Reading mutations in a minibinder designed against Iap-2

The starting design is a 64-residue minibinder modelled against Iap-2 from Alphabaculovirus, where it sits across a patch of helices and neighboring loops. All structures and outcomes here come from a structural model, so they are plausible predictions that no experiment has checked.

Target sequence: MDCVIKADLAPPYHFLDNRLITFYHVNLSRDLCQKLAKAGIYYNVKTSTYCCNFCTFTMLKVDMRSIRSHSFSLCPRSLHLLRQSEYLRRDSFRQYKKAKSYFKNSLDLLAQNGFYYYGVKTEVRCAYCLLVIVKFNFNDNLADIHRINSIDCIFVNDHDQSIPSAPTLIDIDKSNYSEEDGNDRNDLVVTNKNNTNEDDSLCKICFDQSRQVCFMPCRHVMTCKICAARCKRCCLCRAKIVERFEVYLQ

Starting binder sequence: MREVINEKGEVYLEPDSPSMVAFVLYLVAGLDLEKFKKLSKEEQEKIIEEYREERRKKEGFIKR

In silico complex, binder last:
């Protein structure tokens, strides 16, 4: 037994499956269990509370307002999901009646540029750079506002010129925008068990970095974190990418 | 629940009772819990062993 003990590793609740099993102790619907676990939430039997593994969020009983507040908070898990999903950012404007009305002509543009609503007046926040626009007017030039105030933001710099993706993927052309940012130590960020395997482990787009990202729902692992950020569809099967998780190849 | 370690040293939680295994299968595969309860103990044990074997293959758990 050369591999001795890893009992002092990080808590296991960074894995989705480990969060799911904790709901055995409570009477929740299947869909709610899946929603809570995806959001980073598990049931802590010792304290009889629902907890997030990635922040200090807790609730005693399932409360949909609390879940909404957490989903659009600064929780690293919540931000990770918001970075990955234009749909979730667009949905944030629909979760509040006042926001739905106020932003009805601009929510698509805001979500496409990384912004989401989080329940405060007319404020919108970028899921990556955290820039807050206090009052966005429909005629404002969002790209200029974002660039001037956050020149290094992925949503400002997500042009296909930074990574040569065109020569390797015929089916990928102008739709390579991605909301990703998997470098925040969220789900599955830690550690490396890749050994020196080249062709099986290299990103199919850049051939420079290892494969680090699992596309959901198709579950294909084809790209590094940088190239995954530019994909809207899986480069292998063309399925629409809903989520991206950093992974280790076995 | 008990901790298991895969070949890469990652810690996973494994169900340690038939009720927990059934619950996990309900969550991930839609297992009908009422039908499961009506099965004989031998039939239940077969389902549990199939689950554990598939999980060992998928995750590479270290055998104890």
């Amino acid at each position: 037994m050369d591999c001795v003990i890893k009992a002092d590793l990080a808590p296991p609740y960074h894995f989705l499956d480990n969060r799911l099993i904790t709901f055995y102790h409570v009477n929740l619907s299947r869909d709610l269990c899946q929603k809570l676990a995806k959001a980073g939430i598990y049931y802590n039997v010792k304290t009889s509370t629902y907890c997030c593994n990635f922040c200090t969020f807790t609730m005693l009983k399932v409360d949909m307002r609390s879940i909404r507040s957490h989903s659009f908070s600064l929780c690293p898990r919540s931000l990770h999901l918001l970075r990955q999903s234009e749909y979730l950012r667009r949905d944030s404007f629909r979760q509040y009646k006042k926001a739905k009305s106020y932003f009805k002509n601009s929510l698509d543009l805001l979500a496409q540029n990384g912004f989401y609503y989080y329940g405060v007046k007319t404020e919108v926040r970028c899921a990556y750079c955290l820039l807050v626009i206090v009052k966005f007017n429909f005629n404002d030039n969002l790209a200029d506002i974002h660039r001037i105030n956050s020149i290094d933001c992925i949503f400002v710099n997500d042009h296909d010129q930074s990574i040569p993706s065109a020569p390797t993927l015929i089916d990928i052309d102008k739709s390579n925008y991605s909301e990703e940012d998997g470098n925040d130590r969220n789900d599955l960020v830690v550690t490396n068990k890749n050994n020196t395997n080249e062709d099986d482990s290299l990103c199919k787009i850049c051939f420079d970095q290892s494969r680090q990202v699992c596309f959901m729902p198709c579950r294909h692992v084809m790209t590094c974190k940088i190239c995954a950020a530019r994909c809207k569809r899986c480069c292998l099967c063309r399925a629409k990418i809903v989520e991206r998780f950093e992974v280790y190849l076995q | 629940m008990r901790e298991v370690i895969n070949e890469k040293g990652e810690v996973y939680l494994e169900p340690d009772s038939p009720s927990m295994v059934a619950f996990v299968l309900y969550l991930v595969a839609g297992l009908d819990l009422e039908k499961f309860k009506k099965l004989s103990k031998e039939e239940q044990e077969k389902i549990i062993e199939e689950y554990r074997e598939e999980r060992r293959k998928k995750e590479g758990f270290i055998k104890r």

The binder's second strand runs along a target loop. Binder E10 and Y12 rest against target F15, and binder V11 against target P12. Binder L13 touches target P12, Y13, N18 and I21, and makes a backbone hydrogen bond with target N18. Binder M1 and P15 also reach target I21.

The binder's first helix covers the helical part of the site. Its S19, M20 and F23 gather around target Y24, with F23 also meeting target F23, and its V24 lies against target I21. Binder Y26 and L27 form backbone hydrogen bonds with target R30, and L27 also contacts target L20, C33 and Q34. On the third helix, binder E59 sits near the similarly charged target D17.

Each mutant carries one mutation in the binder and is compared with the baseline, the best design up to that point.

Q: Binder Y12, on the second strand, lays its ring against target F15. What does Y12R do?

A: This mutant is strongly favored by the calculation and becomes the baseline. The binder settles into a different position, with R12 still against target F15. Arginine can lay its long side chain along an aromatic ring, and its positive charge may suit a surface that includes target D17. The contact partner is unchanged, however, so the contacts alone do not explain the size of the gain.

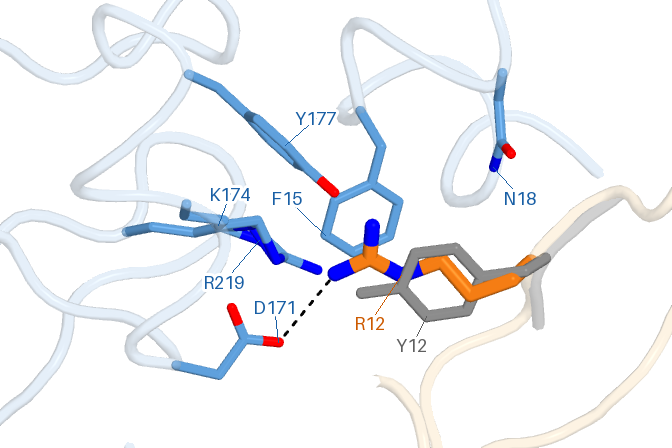
Y12R is shown with target F15 and N18, the old side chain in gray, the new one in orange and target residues in blue. Only one of the repeated predictions is pictured each time, with dashes for its possible hydrogen bonds; the text follows the consensus of the predictions, so the two can differ.

Q: Binder E10 also leans on target F15. How does E10G fare?

A: The calculation strongly disfavors it, and the baseline stays. The model cannot place this mutant on the target with confidence, so there are no reliable new contacts to read. Glycine offers the ring no side chain and makes the backbone more flexible, either of which could undermine this strand.

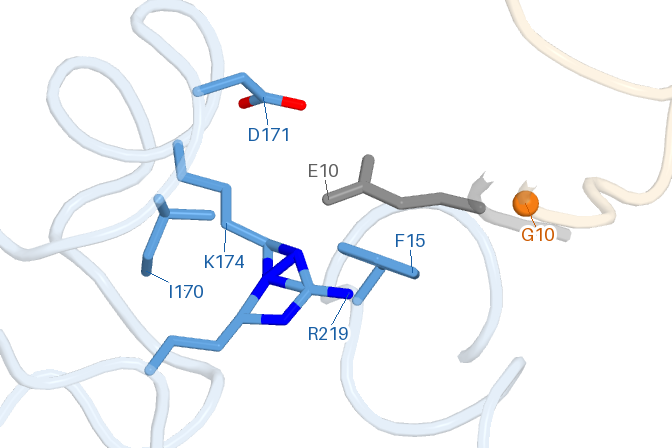
E10G is shown with target F15, I170, D171 and K174.

Q: Binder K58, on the third helix, only grazes target D17. What happens with K58A?

A: It is strongly disfavored, and K58 is kept. A58 has no consistent contact with the target, the binder moves, and binder R12 forms a salt bridge with target D17. That new bridge evidently does not compensate. The lysine may help by keeping positive charge near the aspartate, though its faint contact hardly accounts for so large an effect.

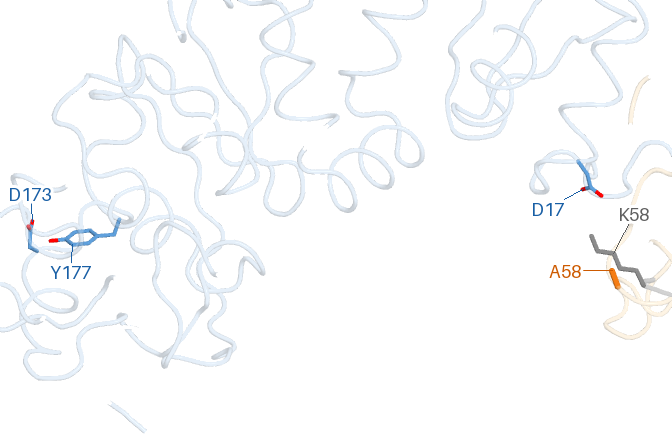
K58A is shown with target D17, D173 and Y177.

Q: Binder V24, in the first helix, touches target I21. What is the effect of V24M?

A: The calculation strongly favors this mutant, and the baseline now carries both Y12R and V24M. The binder adjusts its position, and M24 contacts target L20 as well as I21. Methionine is longer and more flexible than valine, so it probably fills more of the space against these hydrophobic side chains.

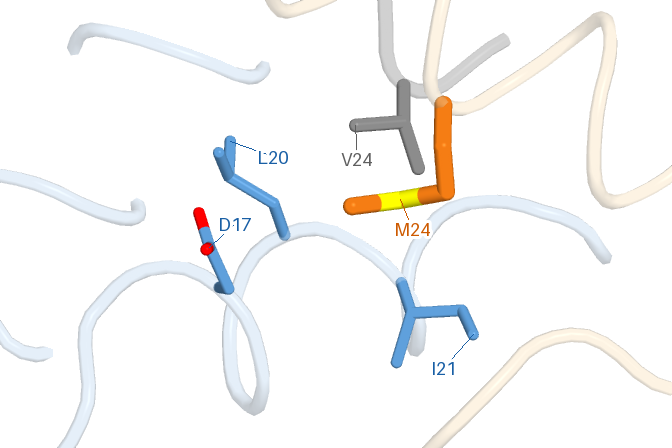
V24M is shown with target D17, L20 and I21.

Q: Binder M24 now lies against target L20 and I21. How does M24L compare?

A: Leucine is strongly disfavored, so methionine remains. L24 only skims target D17 and L20 and no longer meets I21. The binder is repositioned, and the baseline's salt bridge between binder R55 and target D17 disappears. Both residues are hydrophobic, which points to shape: the shorter, forked leucine probably cannot follow the path that methionine takes.

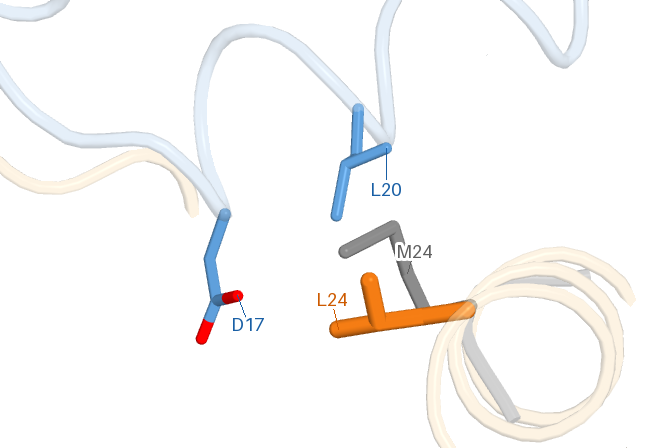
M24L is shown with target D17 and L20.

Q: Binder R12 rests against target F15. What follows from R12M?

A: This mutation is disfavored by the calculation and is not retained. M12 still touches target F15, but the changes spread. Binder Y26 loses its hydrogen bond to the backbone of target R30, binder R55 loses its bridge to target D17, and binder M24 comes against that aspartate. Since tyrosine and methionine both reach the ring, arginine's advantage likely lies in its charged, hydrogen-bonding tip.

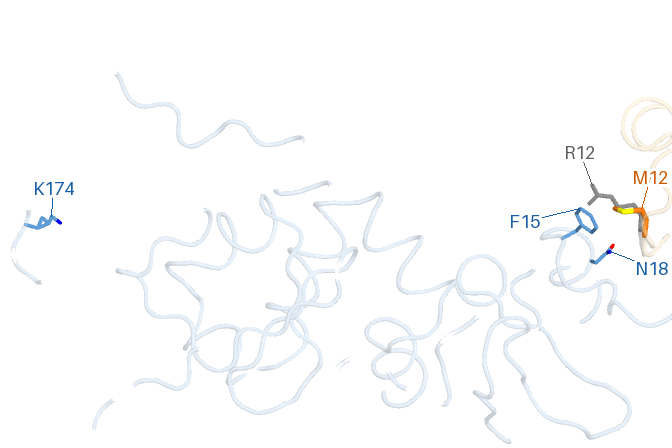
R12M is shown with target F15, N18 and K174.

Q: In the baseline, binder V11 touches target L9 and P12 and makes a backbone hydrogen bond with target N18. What does V11K bring?

A: The calculation disfavors it, leaving the baseline as it is. The binder sits differently, and K11 keeps target L9 and the backbone bond but loses target P12. Valine's compact, branched side chain suits both a strand and a nonpolar patch, and it probably fits against the proline better than a long, charged lysine.

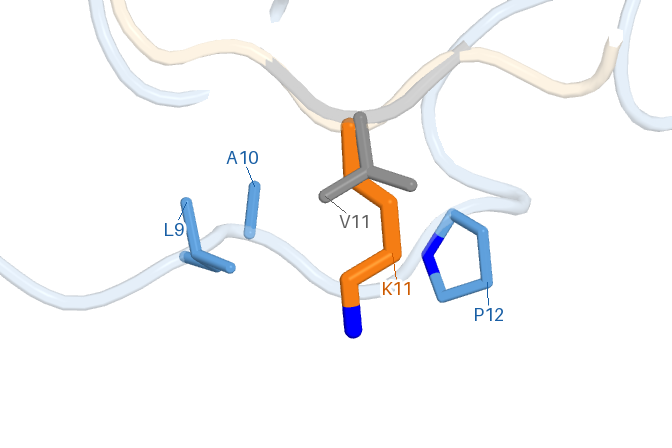
V11K is shown with target L9, A10 and P12.

Q: Binder R55, on the third helix, forms a salt bridge with target D17. What is the result of R55Q?

A: The mutant is disfavored, and R55 stays. Q55 makes no lasting contact with the target, and as the binder moves, its M24 meets target D17. Glutamine is shorter than arginine and uncharged, so the lost charge pair is the likely cause.

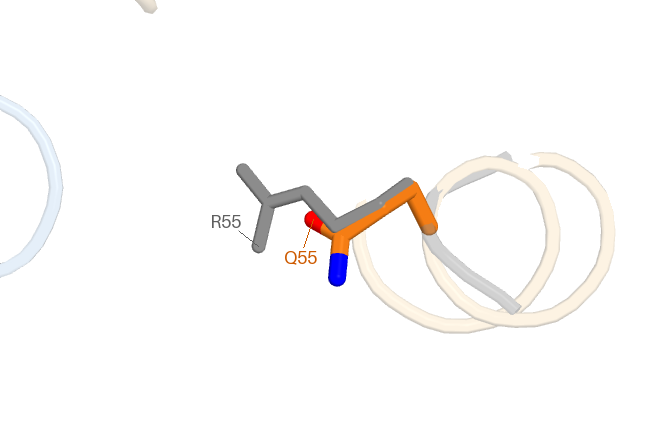
R55Q is shown with no target residue near enough to be drawn.

Q: In the baseline, binder L13 nestles among target Y13, N18 and I21 and makes a backbone hydrogen bond with N18. Where does L13A lead?

A: It leads to a design that the calculation strongly disfavors, so L13 is retained. A13 keeps its contact and backbone bond with target N18 but reaches neither Y13 nor I21. The binder changes position, and its M24 again touches target D17. The leucine appears to be a hydrophobic anchor that the backbone bond cannot replace.

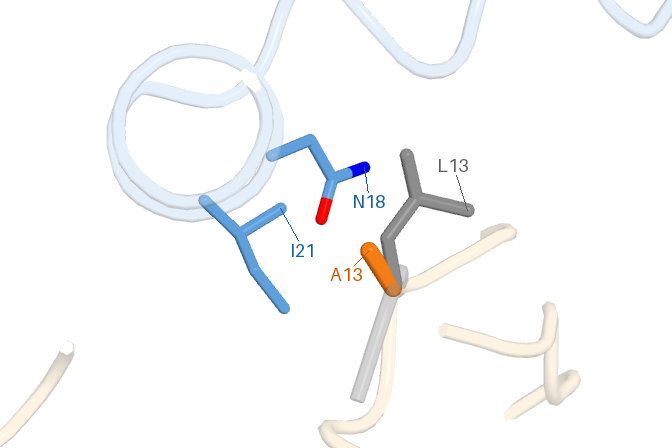
L13A is shown with target N18 and I21.

Q: Binder M24 covers target L20 and I21. What happens with M24N?

A: Asparagine is strongly disfavored and is not carried forward. The model finds no dependable placement for this mutant. A short, polar amide probably reaches these side chains poorly, and burying it there would cost hydrogen bonds to water while offering little in return.

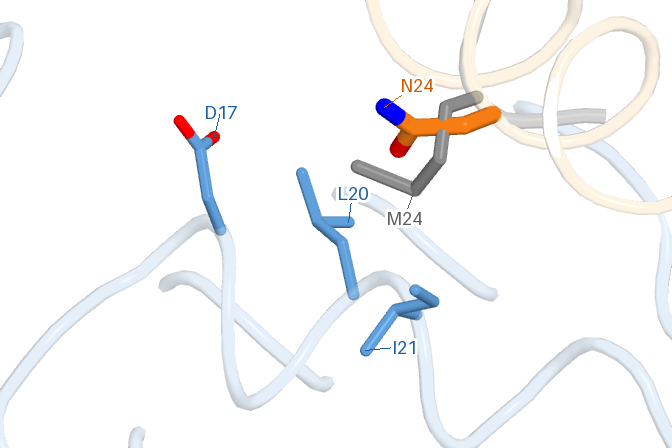
M24N is shown with target D17, L20 and I21.

Q: Binder R12 lies along target F15. How is R12D judged?

A: The calculation strongly disfavors this charge reversal, and arginine stays. In the rearranged complex, D12 leaves target F15, touches target P12 and hydrogen-bonds to target N18. Binder R55 also bonds to that asparagine, and binder M24 meets target D17. Meanwhile binder E10 loses target F15, binder V11 loses its backbone bond with target N18, and binder Y26 loses its bond to the backbone of target R30. A short, negative side chain seems to unseat the strand, which fits a preference for length and positive charge here.

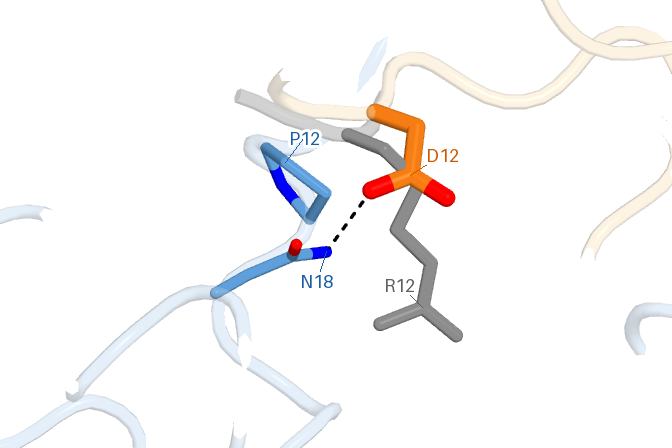
R12D is shown with target P12 and N18.

Q: Binder A29, in the first helix, brushes target R30. What comes of A29M?

A: It is strongly disfavored by the calculation, so alanine is kept. M29 still makes only glancing contact with target R30. The binder moves, bringing its I5 against target I5 and its E59 near the like charge of target D17, while binder R55 loses its salt bridge. The extra bulk may disturb how the helix sits, but the local contacts give no clear cause.

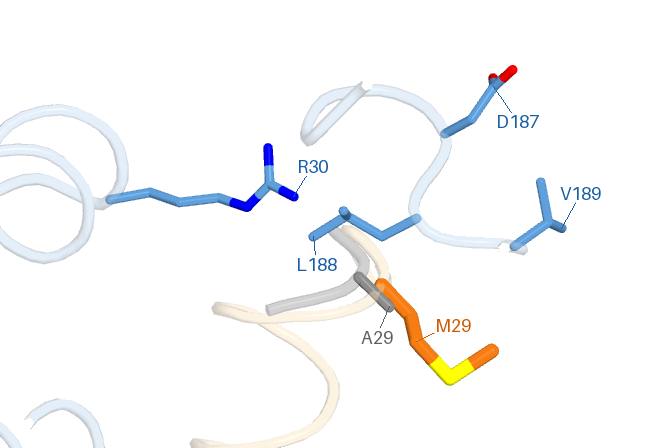
A29M is shown with target R30, D187, L188 and V189.

Q: Binder M24 contacts target L20 and I21. What does M24W do?

A: Tryptophan is strongly disfavored, and the baseline holds. W24 touches both residues and target D17 too, but the binder is displaced and its S19 no longer rests on target Y24. The large, rigid ring probably pushes the helix out of place. Alongside valine, leucine and asparagine, this suggests that the site prefers a long, slender, nonpolar side chain.

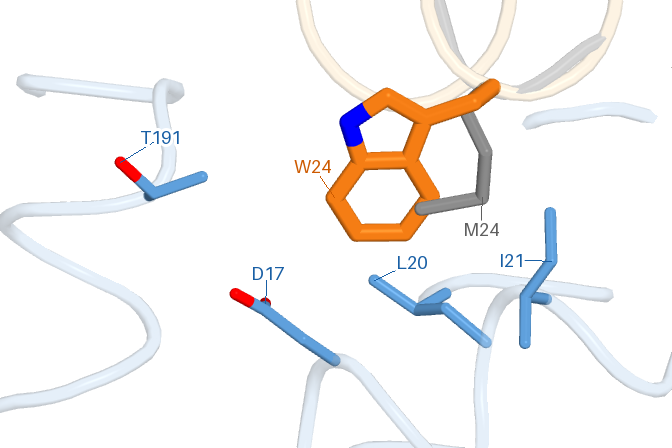
M24W is shown with target D17, L20, I21 and T191.

Q: Binder E10 sits against target F15. How does E10K turn out?

A: The calculation strongly disfavors the mutant, and E10 remains. K10 still touches target F15, but the binder repositions, its R55 loses the bridge to target D17, and its M24 contacts that aspartate. Touching the ring is apparently not enough. With glycine also disfavored, glutamate's charge or shape may matter, although no target contact shows why.

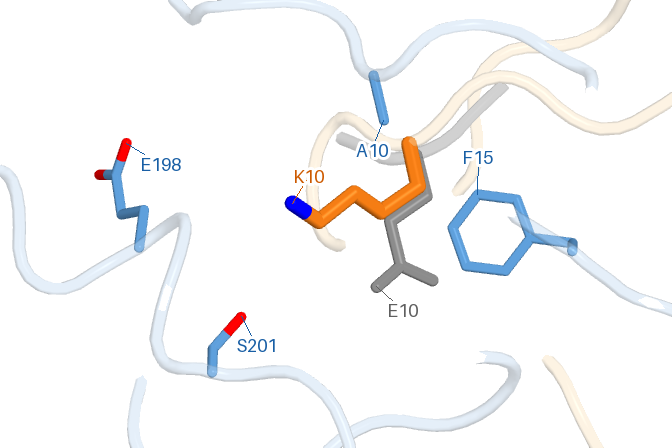
E10K is shown with target A10, F15, E198 and S201.

Q: In the baseline, binder S19 touches target Y24 and hydrogen-bonds to it. What is the effect of S19V?

A: This mutation is disfavored, and serine is kept. V19 still lies against the tyrosine but has no hydroxyl, and the hydrogen bond is gone. Nonpolar contact probably does not repay the loss of that bond.

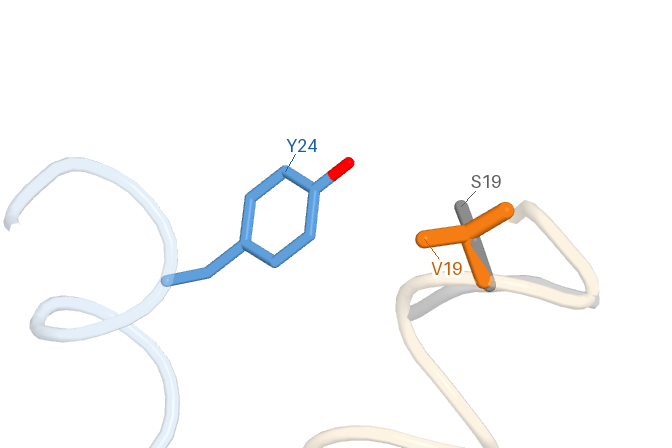
S19V is shown with target Y24.

The best design overall carries Y12R and V24M. The calculation strongly favors it over the starting design and predicts its interface with confidence.

Final binder sequence: MREVINEKGEVRLEPDSPSMVAFMLYLVAGLDLEKFKKLSKEEQEKIIEEYREERRKKEGFIKR

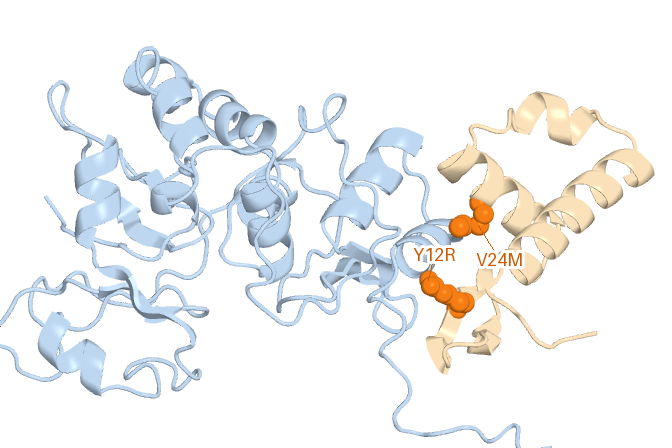
The whole final complex is shown with the target in pale blue, the binder in pale orange and the side chains that differ from the start as orange spheres.

What does this target want from a binder? The predictions favor a hydrophobic center built around target L20 and I21, with methionine at binder position 24 and leucine at 13. On the strand, they favor valine at 11 against target L9 and P12, and glutamate at 10 and arginine at 12 beside target F15. They also favor arginine at 55 and lysine at 58 near target D17, serine at 19 bonded to target Y24, and a small alanine at 29. Binder M20, F23, Y26 and L27 carry much of the remaining modelled interface, but their preferences are untested.

The predictions argue against branched, polar or bulky replacements at binder position 24, and against trimming position 13. They also disfavor glycine or lysine at 10, lysine at 11, removing or reversing the charge at 12, removing positive charge near target D17, and methionine at 29. Several disfavored mutants gain contacts while losing others some distance away, so each mutation is best judged across the whole interface.